# Reading the Interface of a CBS Domain Binder

The target is a CBS domain-containing protein from a Solirubrobacterales bacterium, and the binder is a 94-residue minibinder. Every structure here, and every gain, loss or tie in binding, is a computed estimate, not a measurement.

Target sequence: MTSQSPSLSRILVRDCMHHGMLSCGPDDSLRDVAAVMANHRVHAVLISDRPGGRPLGVVNHLDVAAAVARGEAEATARSTSHREPVTVSSDAPLQEAARLMSEHRVSHLLVVEGASGYPAGVLSTLDVARAYARR

Starting binder sequence: SLYDDLLEYLGQRGVFYVEIGDSVLFILPKRKGDKIVFEIEDIKTGIKYTAILDKNDNVKVSKELRKAFKKEEIEKVFEKVLKGLRTHVEEIKQ

The starting design leans on the target with its first strand, the loop before it, and its third helix. Arg13 and Val15 pair with the target's Met21 and Ser23 through backbone hydrogen bonds. Tyr17, Val24, Phe26 and Ile43 gather around the target's Tyr118, Pro51 and Gly52. On the helix, Lys80 forms a salt bridge with the target's Glu113, while Ile92 packs against its His40. This design is the first reference; a mutant replaces it only when predicted to bind better.

## 1. Positions 13, 15 and 19

Identify the impact of arginine 13 to isoleucine, valine 15 to glutamate and glutamate 19 to aspartate on the binding strength of this binder.

Predicted binding strength drops sharply, and the reference stays. In the reference, Arg13 bonds to the target's Ser23 and forms a salt bridge with its Asp28, Val15 packs on Met21 and Ser23, and Glu19 hydrogen-bonds around Ala115 and Ser116. The mutant has no reliable modelled pose, so its new contacts can't be read. Losing Arg13's charge may contribute, but the three substitutions can't be separated.

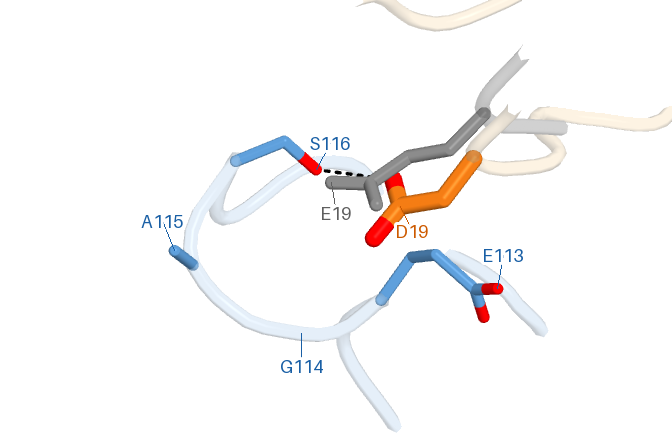
Glutamate 19 to aspartate, with the old side chain gray, the new one orange, and the target's Glu113, Gly114, Ala115 and Ser116 blue. Throughout, dashed lines are the polar contacts of just the one model drawn; a bond that most other predictions lack is treated as absent in the text.

## 2. Positions 15, 26 and 92

Would you expect valine 15 to leucine, phenylalanine 26 to arginine and isoleucine 92 to threonine to loosen this binder's hold on the target?

Yes, the hold is predicted to loosen greatly, so the reference stands. Phe26 normally packs on the target's Pro51 and Gly52, Ile92 on its His40, and Val15 on Met21 and Ser23. Again the model settles on no dependable pose. A plausible reason is that arginine and threonine put polar groups where greasy side chains sat, though the set doesn't show which substitution matters most.

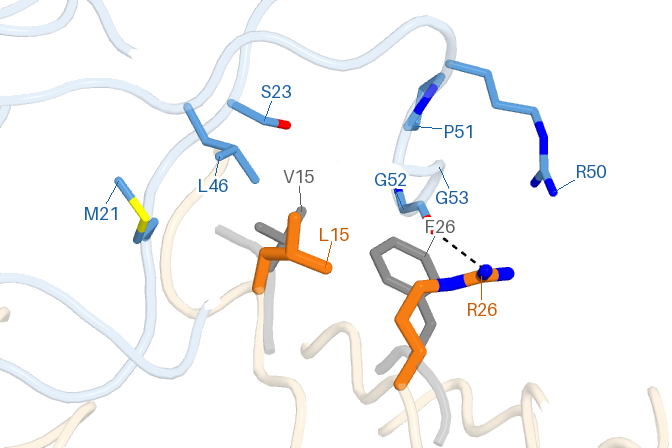
Valine 15 to leucine and phenylalanine 26 to arginine, near the target's Met21, Ser23, Leu46 and Arg50 to Gly53.

## 3. Positions 13, 16 and 17

Explain how arginine 13 to threonine, phenylalanine 16 to leucine and tyrosine 17 to phenylalanine change binding to the target.

They erode it badly, by prediction; the reference is kept. Phe16 packs on the target's His19 and Gly20. Tyr17 packs on Gly52, Tyr118 and Pro119, and its side chain hydrogen-bonds to the backbone of Gly53. No trustworthy pose emerges for the mutant. Phenylalanine has no hydroxyl to make that last bond, which may hurt, but Arg13 and Phe16 change at the same time.

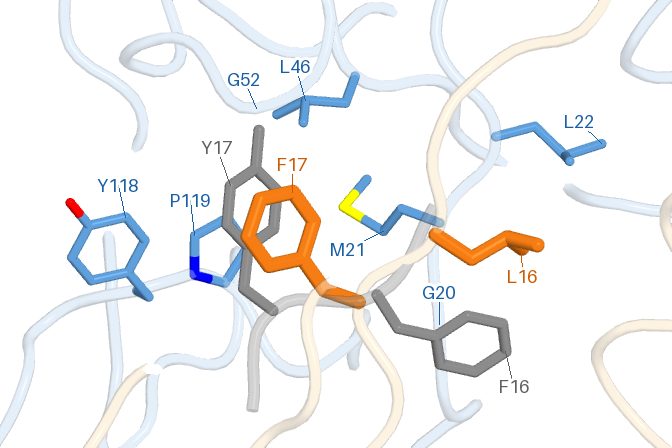
Phenylalanine 16 to leucine and tyrosine 17 to phenylalanine, near the target's Gly20, Met21, Leu22, Leu46, Gly52, Tyr118 and Pro119.

## 4. Positions 14, 19 and 83

Give me a call on glycine 14 to arginine, glutamate 19 to valine and lysine 83 to arginine: keep, cut, or indifferent?

Indifferent; predicted binding is about level, and the reference doesn't change. Gly14 makes only slight contact, while Arg14 packs on the target's Met21 and Leu22. Arg83 adds hydrogen bonds to the target's His19 and the backbone of its Arg14. Against that, Val19 gives up Glu19's hydrogen bonds and packs on Glu113 instead, and Arg13 loses its salt bridge with Asp28. Gains and losses probably offset each other.

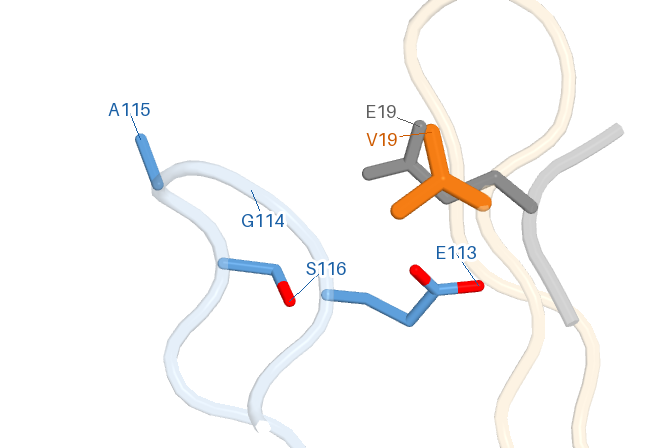
Glutamate 19 to valine, beside the target's Glu113, Gly114, Ala115 and Ser116.

## 5. Positions 3, 9 and 19

Are tyrosine 3 to phenylalanine, tyrosine 9 to phenylalanine and glutamate 19 to aspartate something I'd regret ordering, binding-wise?

No, they are predicted to improve binding, and this mutant becomes the new reference. The contacts don't explain why. Neither phenylalanine has a steady contact with the target, and Tyr9 only grazed His40 before. Asp19 keeps a hydrogen bond to the target's Ser116 but loses those to the backbone of Ala115 and Ser116. The gain belongs to the trio, not to any one member.

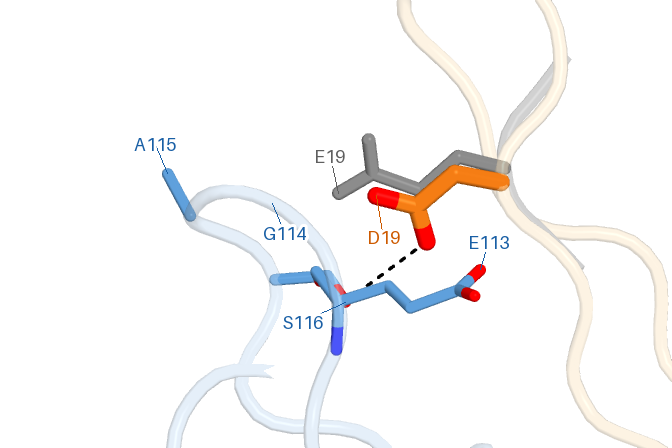
Glutamate 19 to aspartate, beside the target's Glu113, Gly114, Ala115 and Ser116.

## 6. Positions 17, 24 and 91

Identify the impact of tyrosine 17 to phenylalanine, valine 24 to glutamate and glutamate 91 to glutamine on the binding strength of this binder.

Predicted binding strength falls steeply, leaving the reference in place. Val24 packs on the target's Tyr118, close to where Tyr17 packs and bonds to Gly53's backbone; Glu91 makes only light contact with His18 and Arg41. The mutant's pose is too uncertain to interpret. Placing a charged glutamate against Tyr118 is a likely problem, but losing Tyr17's hydroxyl could be another.

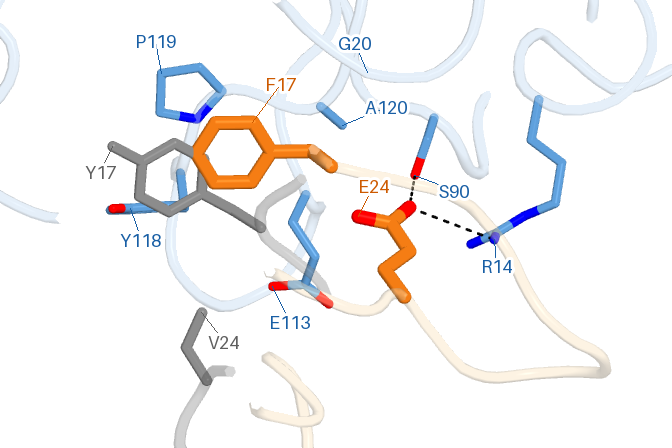
Tyrosine 17 to phenylalanine and valine 24 to glutamate, near the target's Arg14, Gly20, Ser90, Glu113, Tyr118, Pro119 and Ala120.

## 7. Position 43

Would you expect isoleucine 43 to threonine to loosen this binder's hold on the target?

Yes, it is predicted to loosen, and the reference remains. This substitution is made alone, so the loss is its own. Both side chains pack on the target's Tyr118, but threonine is smaller and more polar, which probably makes for a weaker greasy contact. Nearby, Asp19 also loses its hydrogen bond to Ser116 and lies close to the like-charged Glu113.

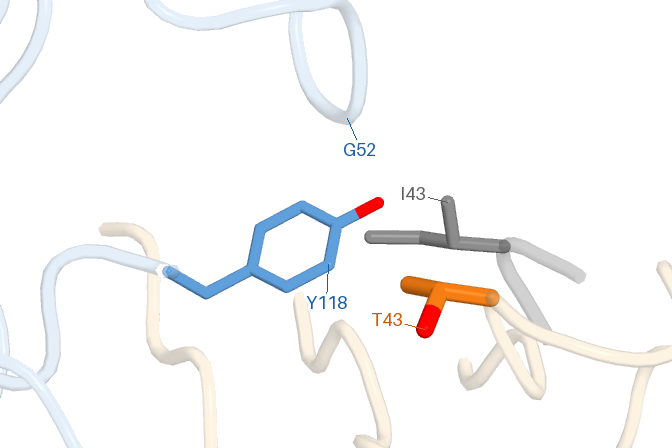
Isoleucine 43 to threonine, beside the target's Gly52 and Tyr118.

## 8. Position 19

Explain how aspartate 19 to histidine changes binding to the target.

It leaves predicted binding about as it is, so the reference carries on. His19 of the binder keeps the hydrogen bond to the target's Ser116, adds one to the backbone of Glu113, and packs on Glu113 too. These extra contacts bring no predicted gain, and the contact picture doesn't say why.

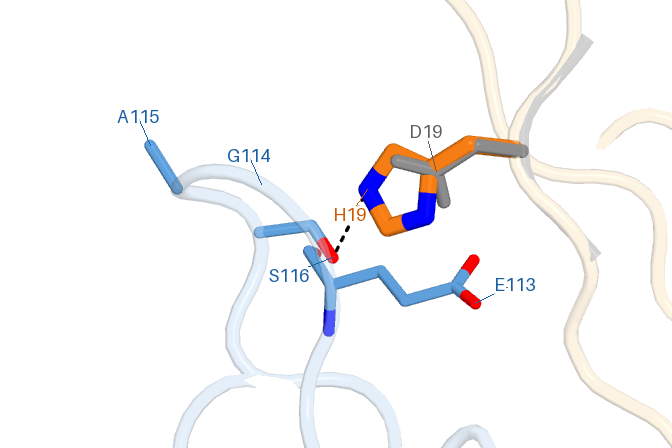
Aspartate 19 to histidine, beside the target's Glu113, Gly114, Ala115 and Ser116.

## 9. Positions 87 and 94

Give me a call on threonine 87 to aspartate and glutamine 94 to arginine: keep, cut, or indifferent?

Keep; binding is predicted to improve, and the pair enters the reference. The contacts offer no clear reason. Thr87 packs on the target's His18, whereas Asp87 merely grazes it. Arg94 retains the backbone hydrogen bond to the target's Arg41 but sits near the like-charged Arg130. Lys83 also stops packing on His19. Which substitution helps is still open.

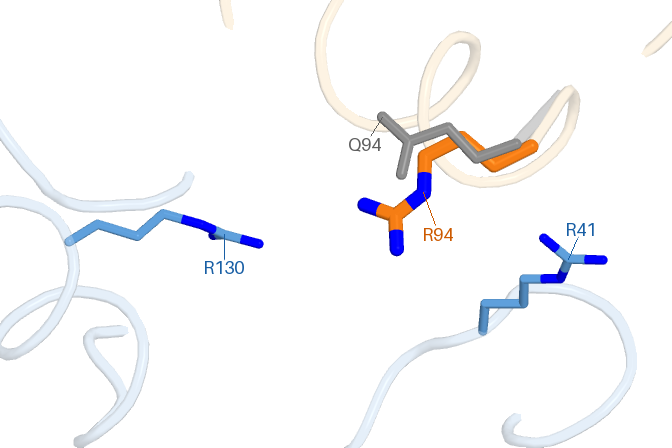
Glutamine 94 to arginine, beside the target's Arg41 and Arg130.

## 10. Positions 14 and 83

Are glycine 14 to arginine and lysine 83 to glutamate something I'd regret ordering, binding-wise?

Not really; predicted binding is about unchanged, and so is the reference. Arg14 hydrogen-bonds to the backbone of the target's His19 and Gly20 and packs on Leu22. Gln12 now packs on Leu22 and Val36 and bonds to Ser23's backbone, while Arg13 gives up its packing on Leu22 and some of its bonds to Ser23. Position 83 has only light contact either way. The result looks like an even trade.

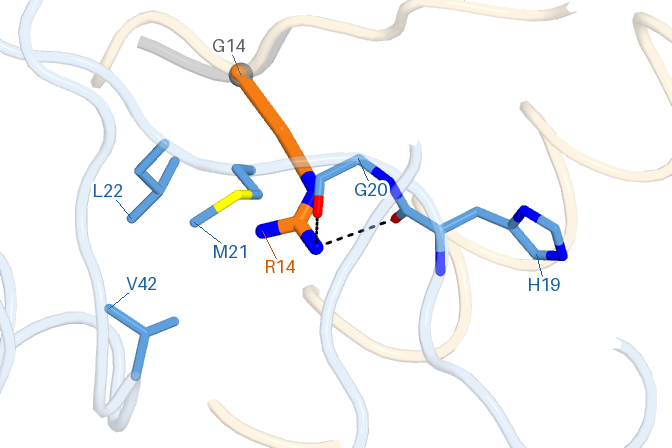
Glycine 14 to arginine, near the target's His19, Gly20, Met21, Leu22 and Val42.

## 11. Position 14

Identify the impact of glycine 14 to tyrosine on the binding strength of this binder.

Predicted binding strength increases, and this mutant becomes the reference. Tyr14 makes the same backbone hydrogen bonds to the target's His19 and Gly20 that arginine made, and Gln12 and Arg13 trade contacts in the same way. But Tyr14 packs on His19, Gly20, Met21 and Leu22 together. That broad aromatic packing is the likely advantage, and here the substitution stands alone.

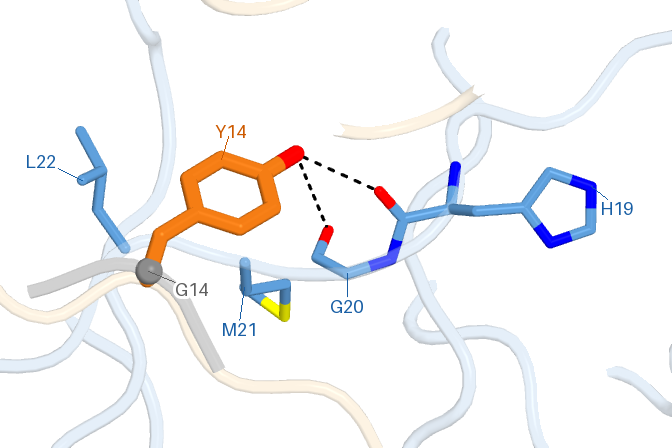
Glycine 14 to tyrosine, beside the target's His19, Gly20, Met21 and Leu22.

## 12. Positions 17, 87 and 91

Would you expect tyrosine 17 to glutamine, aspartate 87 to glutamate and glutamate 91 to serine to loosen this binder's hold on the target?

Yes, by a wide margin in the prediction; the reference holds. Tyr17 packs on the target's Leu46, Pro55, Tyr118 and Pro119 and bonds to Gly53's backbone. Gln17 keeps only the packing on Tyr118 and Pro119, perhaps because it lacks an aromatic ring. Glu87 gains a hydrogen bond to His18, but position 91 loses its backbone bond to Arg41, and Gln12 loses its contacts. The blame remains shared.

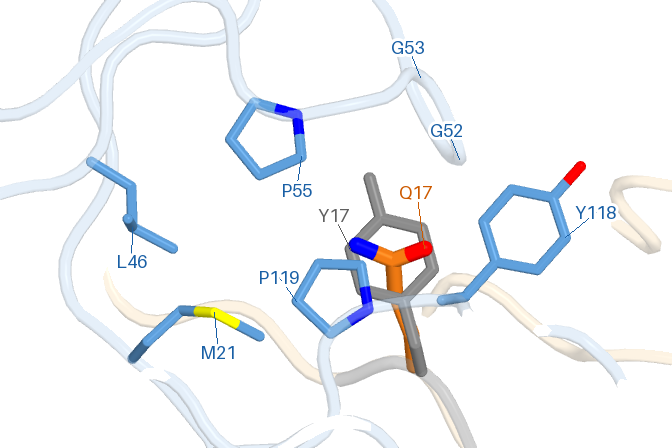
Tyrosine 17 to glutamine, near the target's Met21, Leu46, Gly52, Gly53, Pro55, Tyr118 and Pro119.

## 13. Position 94

Explain how arginine 94 to glutamine changes binding to the target.

It leaves predicted binding about level, and the reference keeps Arg94. Gln94 only brushes the target's Arg41, losing the backbone hydrogen bond, while Asp19 gains one to the backbone of Gly114. Since this reverses an earlier substitution at little cost, Asp87 may account for more of that pair's gain, although the surrounding design has since changed.

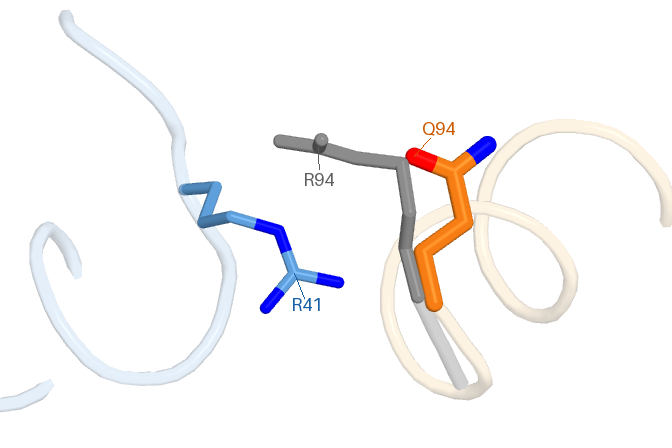
Arginine 94 to glutamine, beside the target's Arg41.

## 14. Positions 41, 84 and 94

Give me a call on glutamate 41 to phenylalanine, glycine 84 to aspartate and arginine 94 to tyrosine: keep, cut, or indifferent?

Cut; binding is predicted to worsen, and the reference stays. Asp84 gains hydrogen bonds to the backbone of the target's His19 and Gly20, yet Tyr14 loses its own to His19, so the two may compete. Gln12 also lets go of Leu22 and Ser23. Phe41 touches Pro51 and Gly52 as lightly as Glu41 did, and Tyr94 loses the backbone bond to Arg41. No single culprit can be named.

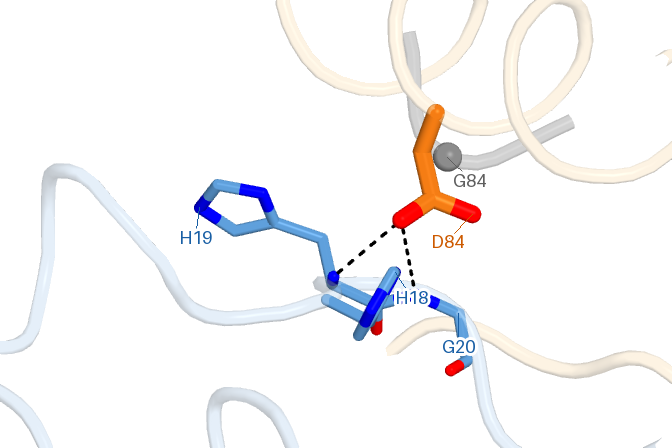
Glycine 84 to aspartate, beside the target's His18, His19 and Gly20.

## 15. Position 12

Is glutamine 12 to glycine something I'd regret ordering, binding-wise?

Not really; predicted binding is about the same, and the reference is unchanged. Gln12 packs on the target's Leu22, Val36 and His40 and bonds to Ser23's backbone; Gly12 has no steady contact. Arg13 seems to compensate, gaining hydrogen bonds to Ser23 and a salt bridge with Asp28.

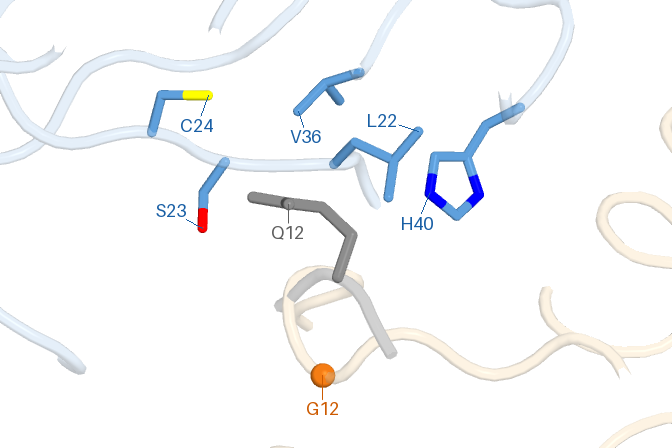
Glutamine 12 to glycine, near the target's Leu22, Ser23, Cys24, Val36 and His40.

## 16. Positions 17 and 80

Identify the impact of tyrosine 17 to arginine and lysine 80 to leucine on the binding strength of this binder.

Predicted binding strength decreases, and the reference survives. Arg17 hydrogen-bonds to the backbone of the target's Pro51 and Gly53 but packs only on Tyr118, losing Leu46, Pro55 and Pro119. Leu80 still packs on His19 but, being uncharged, can't keep the salt bridge with Glu113. Either loss could matter, and new contacts from Val15 and Asp19 don't make up for them.

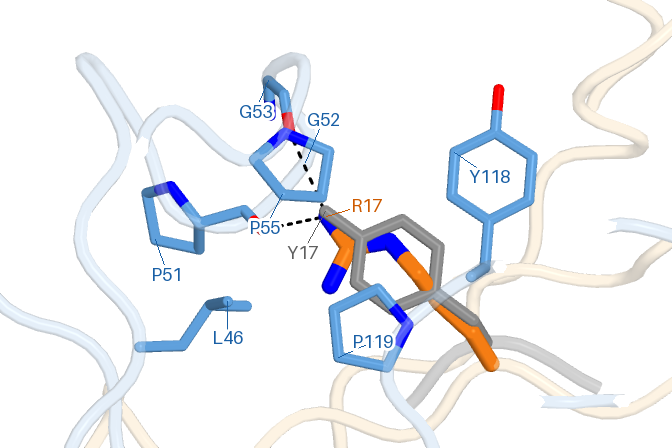
Tyrosine 17 to arginine, near the target's Leu46, Pro51, Gly52, Gly53, Pro55, Tyr118 and Pro119.

## The best design

The best design is the mutant that brought in Tyr14. It differs from the start by Phe3, Phe9, Tyr14, Asp19, Asp87 and Arg94, and is predicted to bind far better.

Final binder sequence: SLFDDLLEFLGQRYVFYVDIGDSVLFILPKRKGDKIVFEIEDIKTGIKYTAILDKNDNVKVSKELRKAFKKEEIEKVFEKVLKGLRDHVEEIKR

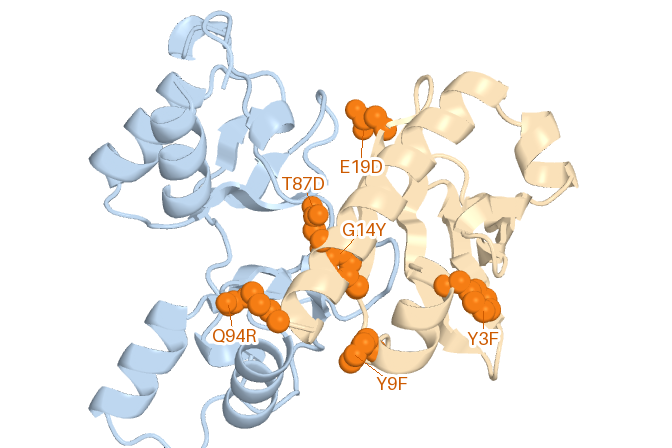
The whole final complex, target pale blue and binder pale orange, with the side chains that differ from the start as orange spheres.

## What this target wants from a binder

The predictions favor a first strand rich in aromatic side chains. Position 14 has the clearest lesson: tyrosine, tested alone, beats glycine by spreading over the target's His19 to Leu22, while arginine there only breaks even in mixed sets. Position 17 appears to want tyrosine, for both its ring and its hydroxyl; phenylalanine, glutamine and arginine all appear in losing sets, though never alone.

Around the target's Tyr118 and Pro51, greasy side chains look best. Isoleucine 43 beats threonine directly. Keeping Val24 and Phe26 is a more tentative lesson, as is keeping Val15, Phe16 and Ile92, because their replacements were tested only in groups. Lys80 suits the target's acidic Glu113, again with some doubt.

Other positions are forgiving. Gln12 can become glycine while Arg13 covers Ser23, but replacing Arg13 itself appears only in failing sets. Position 19 accepts aspartate or histidine, and position 94 accepts arginine or glutamine. What to avoid, as far as the predictions go, is placing charged or polar groups in the greasy patches, and counting a new hydrogen bond as a gain before checking what it displaces.